# Designing a nanobody against an AbiEi antitoxin domain protein

The target is an AbiEi antitoxin C-terminal domain-containing protein from Candidatus Firestonebacteria.

Target sequence, possibly one domain of the protein: MLKNEMNYILRNTATVFTIRELEMQLGMEKAGLLKRRLNYHVKTGDLYAPRRGVYSKDKKYDSFELAAKLYSPSYISFESVLSKEGVIFQRYPGIYIASYLRRTLEVDGREFNYRKLSEKILYNPSGVENTRGYAMAVKERAFLDMLYLNKRYQFDNIRGLDKEKLSALSALYQDSKLEKRLAEILGKKRGKEC

Starting nanobody, numbered sequentially along the chain: QVQLVESGGGSVQPGESLRLSCQASGRIFIFAAMAWYRQAPGKQRELVARIFANGTTIYGDSAWGRFTISRDNTRNTVYLQMTSLNVEDTAVYYCNGVVLYGVDDDRSKDYWGRGTQVTVSS

Predicted complex (target, then binder):
Amino acid sequence: MLKNEMNYILRNTATVFTIRELEMQLGMEKAGLLKRRLNYHVKTGDLYAPRRGVYSKDKKYDSFELAAKLYSPSYISFESVLSKEGVIFQRYPGIYIASYLRRTLEVDGREFNYRKLSEKILYNPSGVENTRGYAMAVKERAFLDMLYLNKRYQFDNIRGLDKEKLSALSALYQDSKLEKRLAEILGKKRGKEC
Amino acid sequence: QVQLVESGGGSVQPGESLRLSCQASGRIFIFAAMAWYRQAPGKQRELVARIFANGTTIYGDSAWGRFTISRDNTRNTVYLQMTSLNVEDTAVYYCNGVVLYGVDDDRSKDYWGRGTQVTVSS
């Protein structure tokens, strides 16, 4: 029998749902009741569970959405964005995420790589979009996130990066070595220190 | 430290409208589910509306058809547009923010504002 939870899930544009998120969205006062209902739907094949406490409509869920929801606060960044946007040519089977913790785990045969950023960076909304139903860095933000963690990282194609946006975003890191490296990469020496 | 500051409350007559605003001063806003709750004297605090980080909204029974929640991530602000107000809407309105950590991490952080008074009287 389809319940309000199944109607909600099936009509939703999201592909991945956590138990805590669903409890809040459905206003369920008894936390254990919703979980039992969802697990029954998994047992009957009406839902899929990529792991404990996480549900999807089927096995074809969006893995970026899963990555963003397994641990939050977080956003997709680094190699995942850079490869998708053609800034680097190497393809990685895993997914790379900025978050409040450092963690590597595997779900459904895919590796999820969480890299820790400080609160001043992680929580800054500049260059992080939520239009896909989960948080993802724009290519300029992902470029700077990567450069912040590894000042010597080698990018393959920076032609598509917006130089004005890079300069504006770089300030959020408050890192003079990052600023210097960015200027070197762009072929422009900074005129003075600020 | 996260602070939520409500504004826009006041006294109005039945049938009138008010718009409440909640400004977040902390850095959690883009990951938080934001909400408005209210508490009338002698009653329990109740959910009026919630808006999730992805824009999904839910409304409590008291808000049905009359209230609209929205958020502006560039201003770290959540709004409650209230229309067709009646005396039963008289309450202190509280802004709430909730961050849920990972599926293996039972931590959650609720943030609450100090509230803004809405009074509807004829």

All structures and binding outcomes here are computed predictions, not measurements.

## CDR2 and CDR3

Binder T56, in CDR2, only grazes target Y8. Does T56N leave predicted affinity intact?

No, predicted affinity drops, and the starting design remains the running best. The asparagine brushes target Y8, N12 and Q25 without settling against any of them. Its amide may give up some contact with water without finding a hydrogen-bond partner in return.

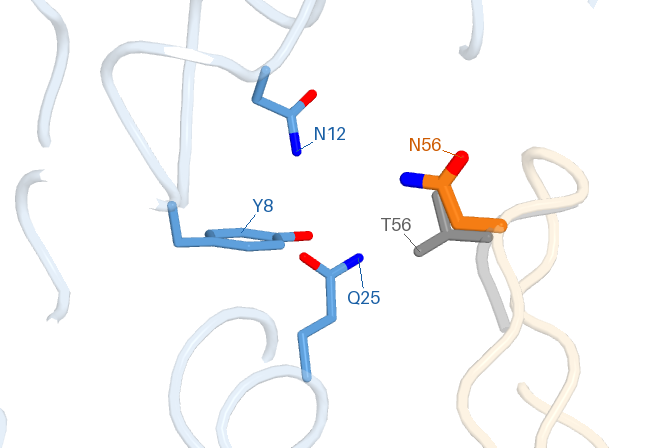
T56N beside target Y8, N12 and Q25, with the old side chain gray, the new one orange and target residues blue. These views use one predicted model apiece and draw its polar contacts as dashes; some don't hold up in repeat predictions, and the text doesn't count them.

Binder R50 rests on target M24, binder Y101 on target P73 and Y100, and binder G102 skims target L70, Y71, S72 and Y100. Do R50G, Y101I and G102V together tend to improve or spoil binding?

They are predicted to spoil it badly. No reliable bound arrangement emerges, so contacts cannot explain the loss. Removing two large side chains while stiffening a glycine position is a plausible cause.

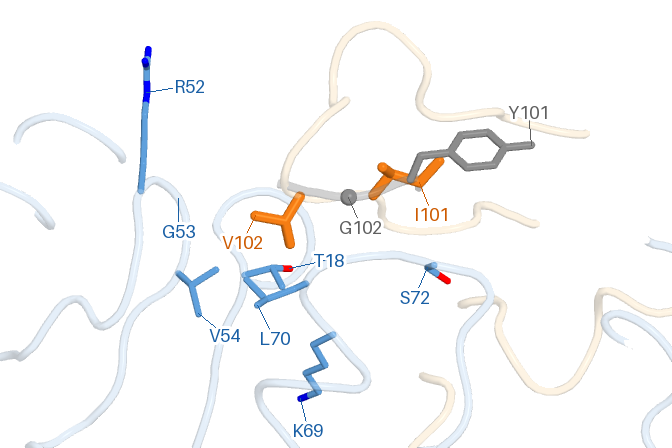
G102V and Y101I, with target residues including T18, V54, L70 and S72.

Binder I58 lies against target Q25, and binder Y101 against target P73 and Y100. What verdict describes the predicted effect of I58L with Y101F?

Decline. The leucine keeps target Q25 and adds Y8, while the phenylalanine keeps both of the tyrosine's partners. These contacts do not reveal whether the altered branching or the missing hydroxyl is responsible.

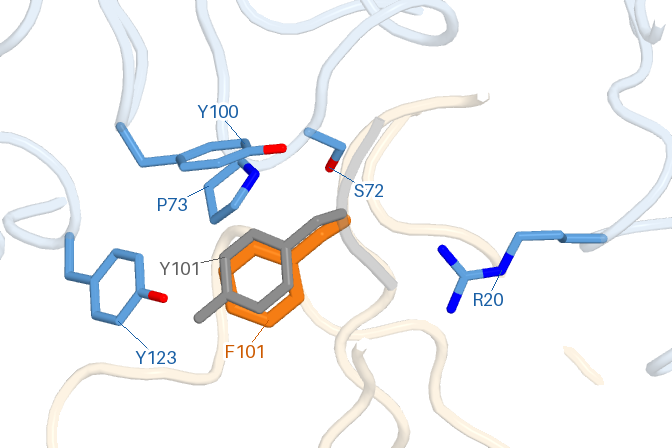
Y101F among target R20, S72, P73, Y100 and Y123.

Binder V98 and L100 both press on target M24, with the leucine also meeting target R20, while binder R107 grazes target Y100. V98G, L100G and R107E: keep or toss, binding-wise?

Toss; predicted binding worsens sharply, and the binder has no dependable placement. The glycines probably strip the hydrophobic cover from target M24 and loosen CDR3, although the charge reversal could also contribute.

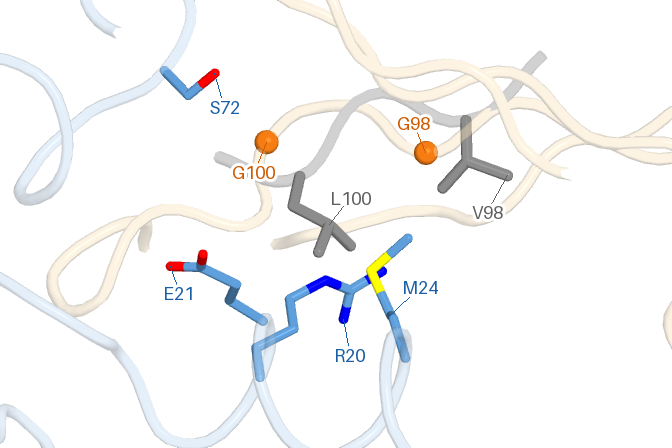
L100G and V98G near target R20, E21, M24 and S72.

Binder F52 sits on target M24 and Q25, binder L100 on target R20 and M24, and binder Y101 on target P73 and Y100. Do F52D, L100I and Y101E bring stronger binding than that of the running best?

No, modelled binding weakens. The aspartate lands near the like charge of target E21, the isoleucine retains only target R20, and the glutamate hardly reaches target S72 and Y100. Repulsion and lost packing likely outweigh the contacts that binder I30 gains with target V128 and N130.

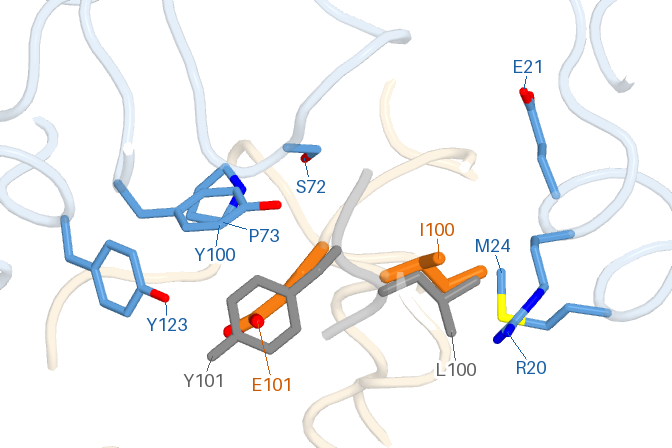
L100I and Y101E, with target residues including R20, M24, S72 and Y100.

Binder G102 passes lightly over target L70, Y71, S72 and Y100. Which label fits G102P: beneficial, detrimental or neutral?

Detrimental, by prediction. Proline settles against target L70 and Y71, but neighboring binder V103 loses its backbone hydrogen bond to target L70 and its packing on target T18 and V54. The ring probably restricts a backbone shape that glycine allows, so a local gain costs the neighbor its hold.

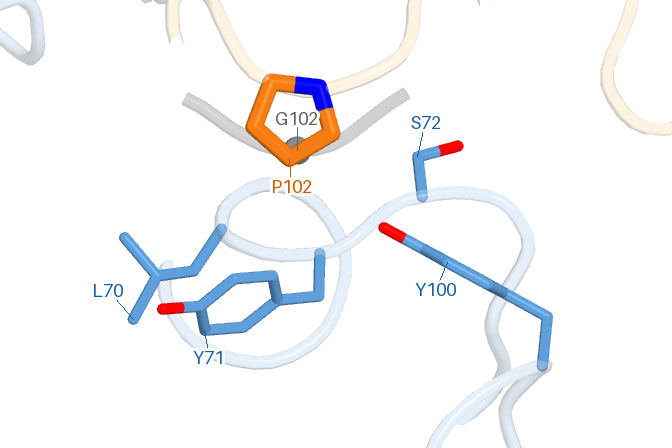
G102P beside target L70, Y71, S72 and Y100.

Binder Y101 leans on target P73 and Y100, binder G102 skims target L70 through S72, and both it and binder R107 graze target Y100. Do Y101H, G102Y and R107Y leave affinity intact?

No, computed affinity falls steeply, and the starting design is still the running best. There is no trustworthy complex to inspect. A tyrosine in place of glycine may crowd the loop, but its effect cannot be separated from the other two.

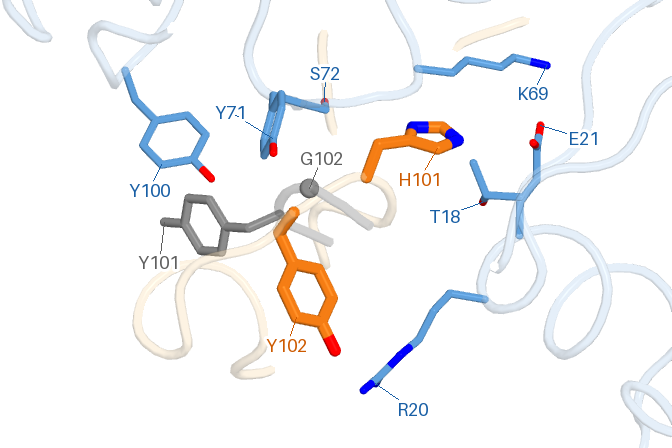
Y101H and G102Y laid onto the earlier design's pose, with target residues including R20, Y71, S72 and Y100.

## CDR1 and its neighboring loops

Binder A32, in CDR1, has no stable contact with the target. Would you say A32N tends to improve or spoil binding?

It is predicted to improve it, and A32N joins the running best. The asparagine has no steady partner either, but the binder shifts. Binder V2 now meets target Y123, and binder R27 hydrogen-bonds to the backbone of target L122 and Y123, while binder R27, I28 and I30 give up some packing. The benefit therefore seems indirect, arising from how the binder sits.

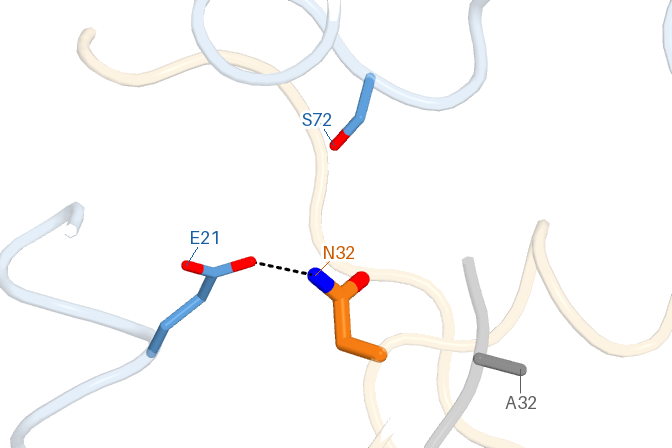
A32N near target E21 and S72, with the old binder laid onto the new pose.

In this running best, binder I58 just brushes target M24 and Q25, and binder V99 rests on target P73. In a word or two, what is the predicted consequence of I58K with V99I?

Steep decline. The lysine lies against target Q25, but the new isoleucine loses target P73. The hydrogen bond from binder T56 to target Y8 also goes, as does the packing of binder V103 on target L70. The pair may unseat several loops at once, and neither substitution can be blamed alone.

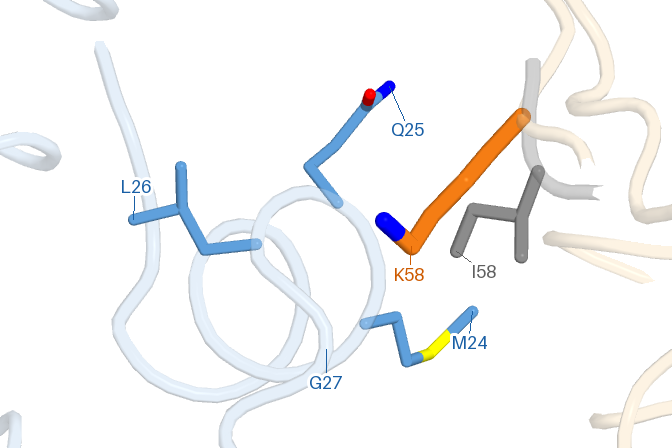
I58K beside target M24, Q25, L26 and G27.

Binder T56 now packs against target Y8 and hydrogen-bonds to it, while binder S108 grazes target R20. T56N with S108K: keep or toss?

Either. Predicted binding is about the same, and the running best stays as it is. The asparagine preserves the bond to target Y8, and the lysine remains at the margin of target R20. CDR3 loses hydrogen bonds to target S72 and Y100 with no evident net cost.

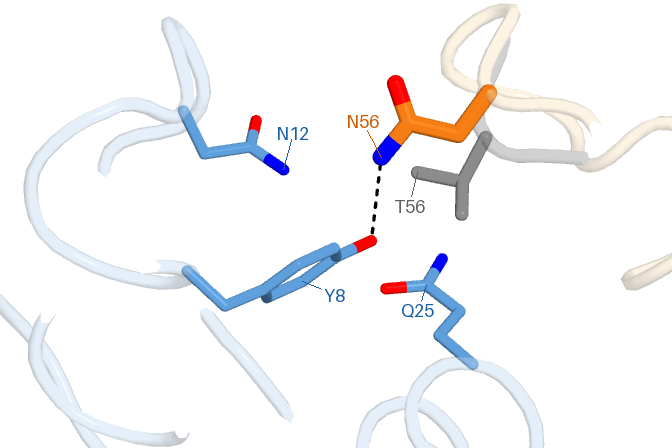
T56N with target Y8, N12 and Q25.

Binder F52 covers target M24 and Q25, and binder T56 bonds to target Y8. Binder D104 hydrogen-bonds to target Y71 and forms a salt bridge with target R103. Do F52I, T56S and D104N bring stronger binding than that of the running best?

No, binding is expected to weaken. The serine keeps its bond, but the isoleucine holds only target Q25. The asparagine bonds to target R51 and the backbone of target L70, yet cannot form a salt bridge. Losing that charge pairing is one plausible cost.

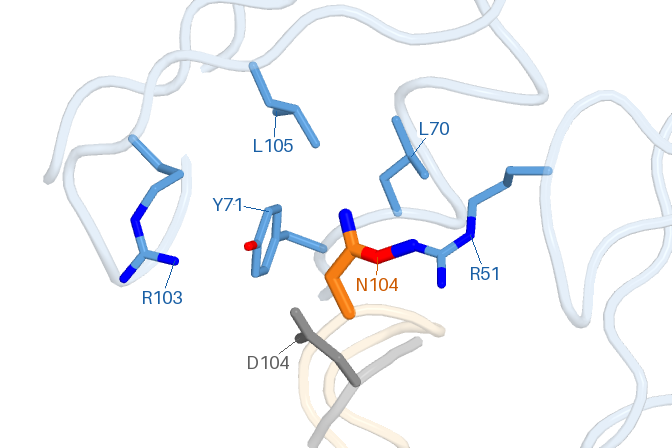
D104N among target R51, L70, Y71, R103 and L105.

Binder N32 has no lasting partner on the target. Is N32H beneficial, detrimental or neutral?

Strongly detrimental in the prediction. Histidine finds no partner either. Binder R27 loses its backbone bond to target Y123 and its packing on target V128, and binder D104 switches its salt bridge from target R103 to R51. This position appears to tune the binder's seating, with a small amide suiting it better than a methyl group or a ring.

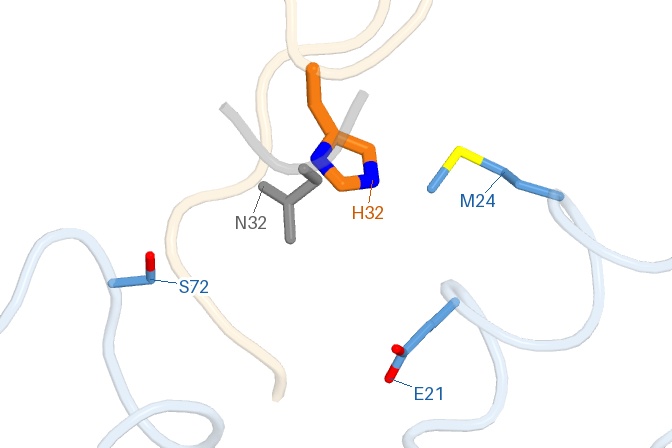
N32H near target E21, M24 and S72.

## Across the three loops

Binder F29 lies on target N130, binder T56 bonds to and rests on target Y8, and binder V99 meets target P73. Do F29S, T56N and V99I leave affinity intact?

No, predicted affinity actually increases, and all three enter the running best. The serine only skims target N130 and A135, while the other two keep their predecessors' partners. Binder R27 gains a bond to the backbone of target S74 and packing on target Y75 and Y123. Removing the phenyl ring may let CDR1 settle, though F29S is never tested alone. T56N and V99I both appear in weaker variants too, which suggests that their effects depend on context.

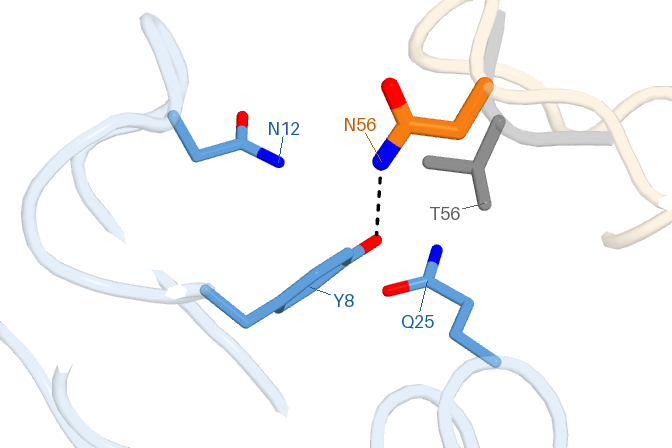
T56N alongside target Y8, N12 and Q25.

Binder I30 sits against target P73 and Y123. Binder V103 contacts target T18, V54 and L70, with a backbone bond to the last. Do I30S and V103I tend to improve or spoil binding?

They are predicted to spoil it severely. The serine has no stable contact, while the isoleucine keeps most of valine's, trading target V54 for G53. The binder shifts, its V2 leaves target Y123, and its R27 lets go of target S74 and Y75. Losing a hydrophobic support in CDR1 seems the likelier cause, though it is not isolated.

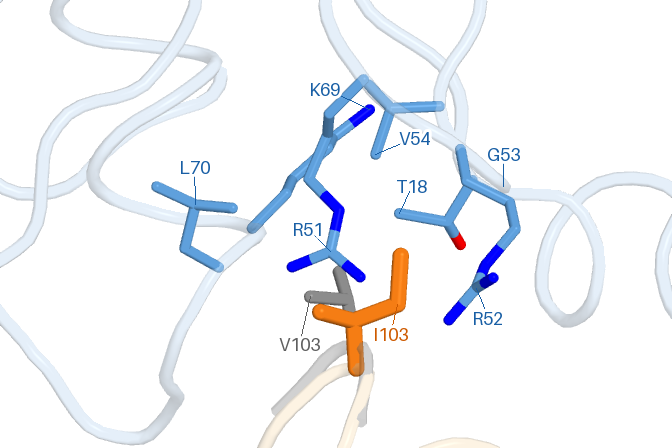
V103I, with target residues including T18, G53, V54 and L70.

Binder I30 again rests on target P73 and Y123. Binder L100 lies on target R20 and M24, its backbone bonding to the arginine, which binder D106 only grazes. How would you sum up I30M, L100E and D106E or two?

Steep decline, as modelled. The methionine scarcely reaches target Y123, binder E100 leaves target M24 and bonds to target T18, and binder E106 has no steady partner. The binder moves, bringing its R50 near the like charge of target R20. Disturbing two hydrophobic contacts together probably lets it slip.

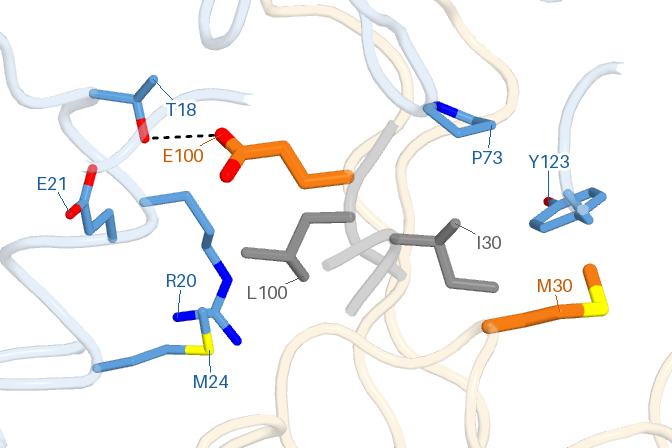
L100E and I30M, with target residues including T18, R20, M24, P73 and Y123.

Binder F52 spans target M24 and Q25, and binder S108 brushes target R20. F52T with S108K: keep or toss, binding-wise?

Keep; predicted binding improves, and both enter the running best. The threonine touches only target Q25, and the lysine stays peripheral. Binder A33 now meets target M24, binder R50 bonds to that methionine's backbone, and binder N32 bonds to target S72, although CDR3 loses some packing. A small, uncharged polar residue may let its neighbors approach in a way that aspartate or isoleucine does not, but each of these replacements comes with other substitutions.

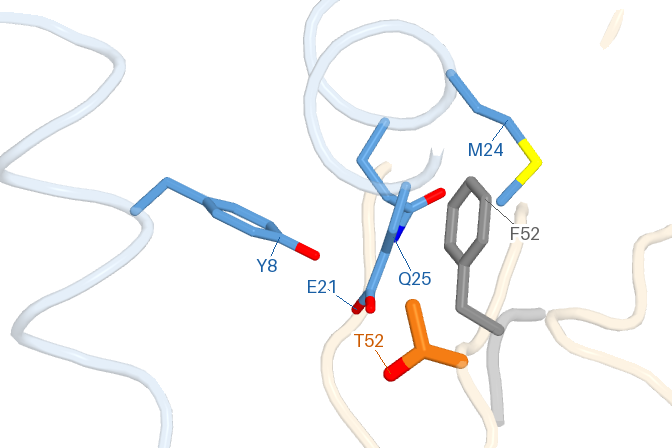
F52T near target Y8, E21, M24 and Q25.

## The whole interface

The overall best design carries F29S, A32N, F52T, T56N, V99I and S108K. It is predicted to bind far better than the start, and its interface is modelled with confidence.

Final sequence: QVQLVESGGGSVQPGESLRLSCQASGRISIFNAMAWYRQAPGKQRELVARITANGNTIYGDSAWGRFTISRDNTRNTVYLQMTSLNVEDTAVYYCNGVILYGVDDDRKKDYWGRGTQVTVSS

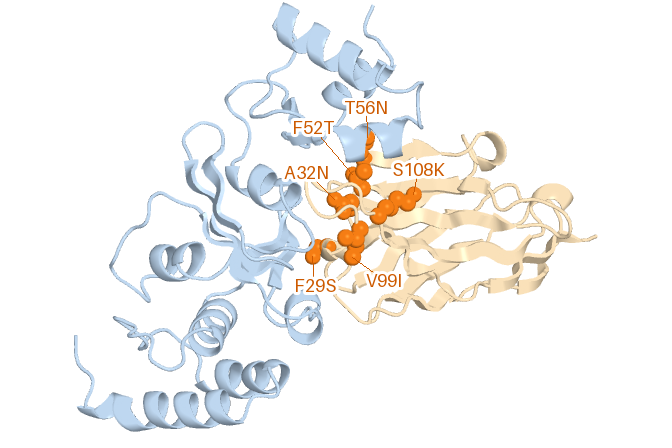
The final complex, with the target pale blue, the binder pale orange and side chains that differ from the start as orange spheres.

In CDR1, the predictions favor binder R27 bonding to the target backbone at S74, L122 and Y123, supported by a branched hydrophobic I30 on target P73 and Y123. Asparagine at binder position 32 is the only substitution that helps when tested alone. In CDR2, they favor compact, neutral polar residues: binder T52 on target Q25, binder N54 bonding to target E65 and K69, and, in this context, binder N56 on target Y8 and N12.

In CDR3, they favor hydrophobic side chains at binder positions 98 to 100, covering target M24 and P73, followed by tyrosine at 101 and glycine at 102. Binder V103 pairs its backbone with target L70, and acidic binder D104 meets target R103.

The predictions argue against histidine at binder position 32 and proline at 102. Less directly, because the evidence comes from combined substitutions, they also disfavor bulk at binder position 102, acids at 52, 100 or 101, lysine at 58, and stripping the hydrophobic side chains from 30, 98 or 100.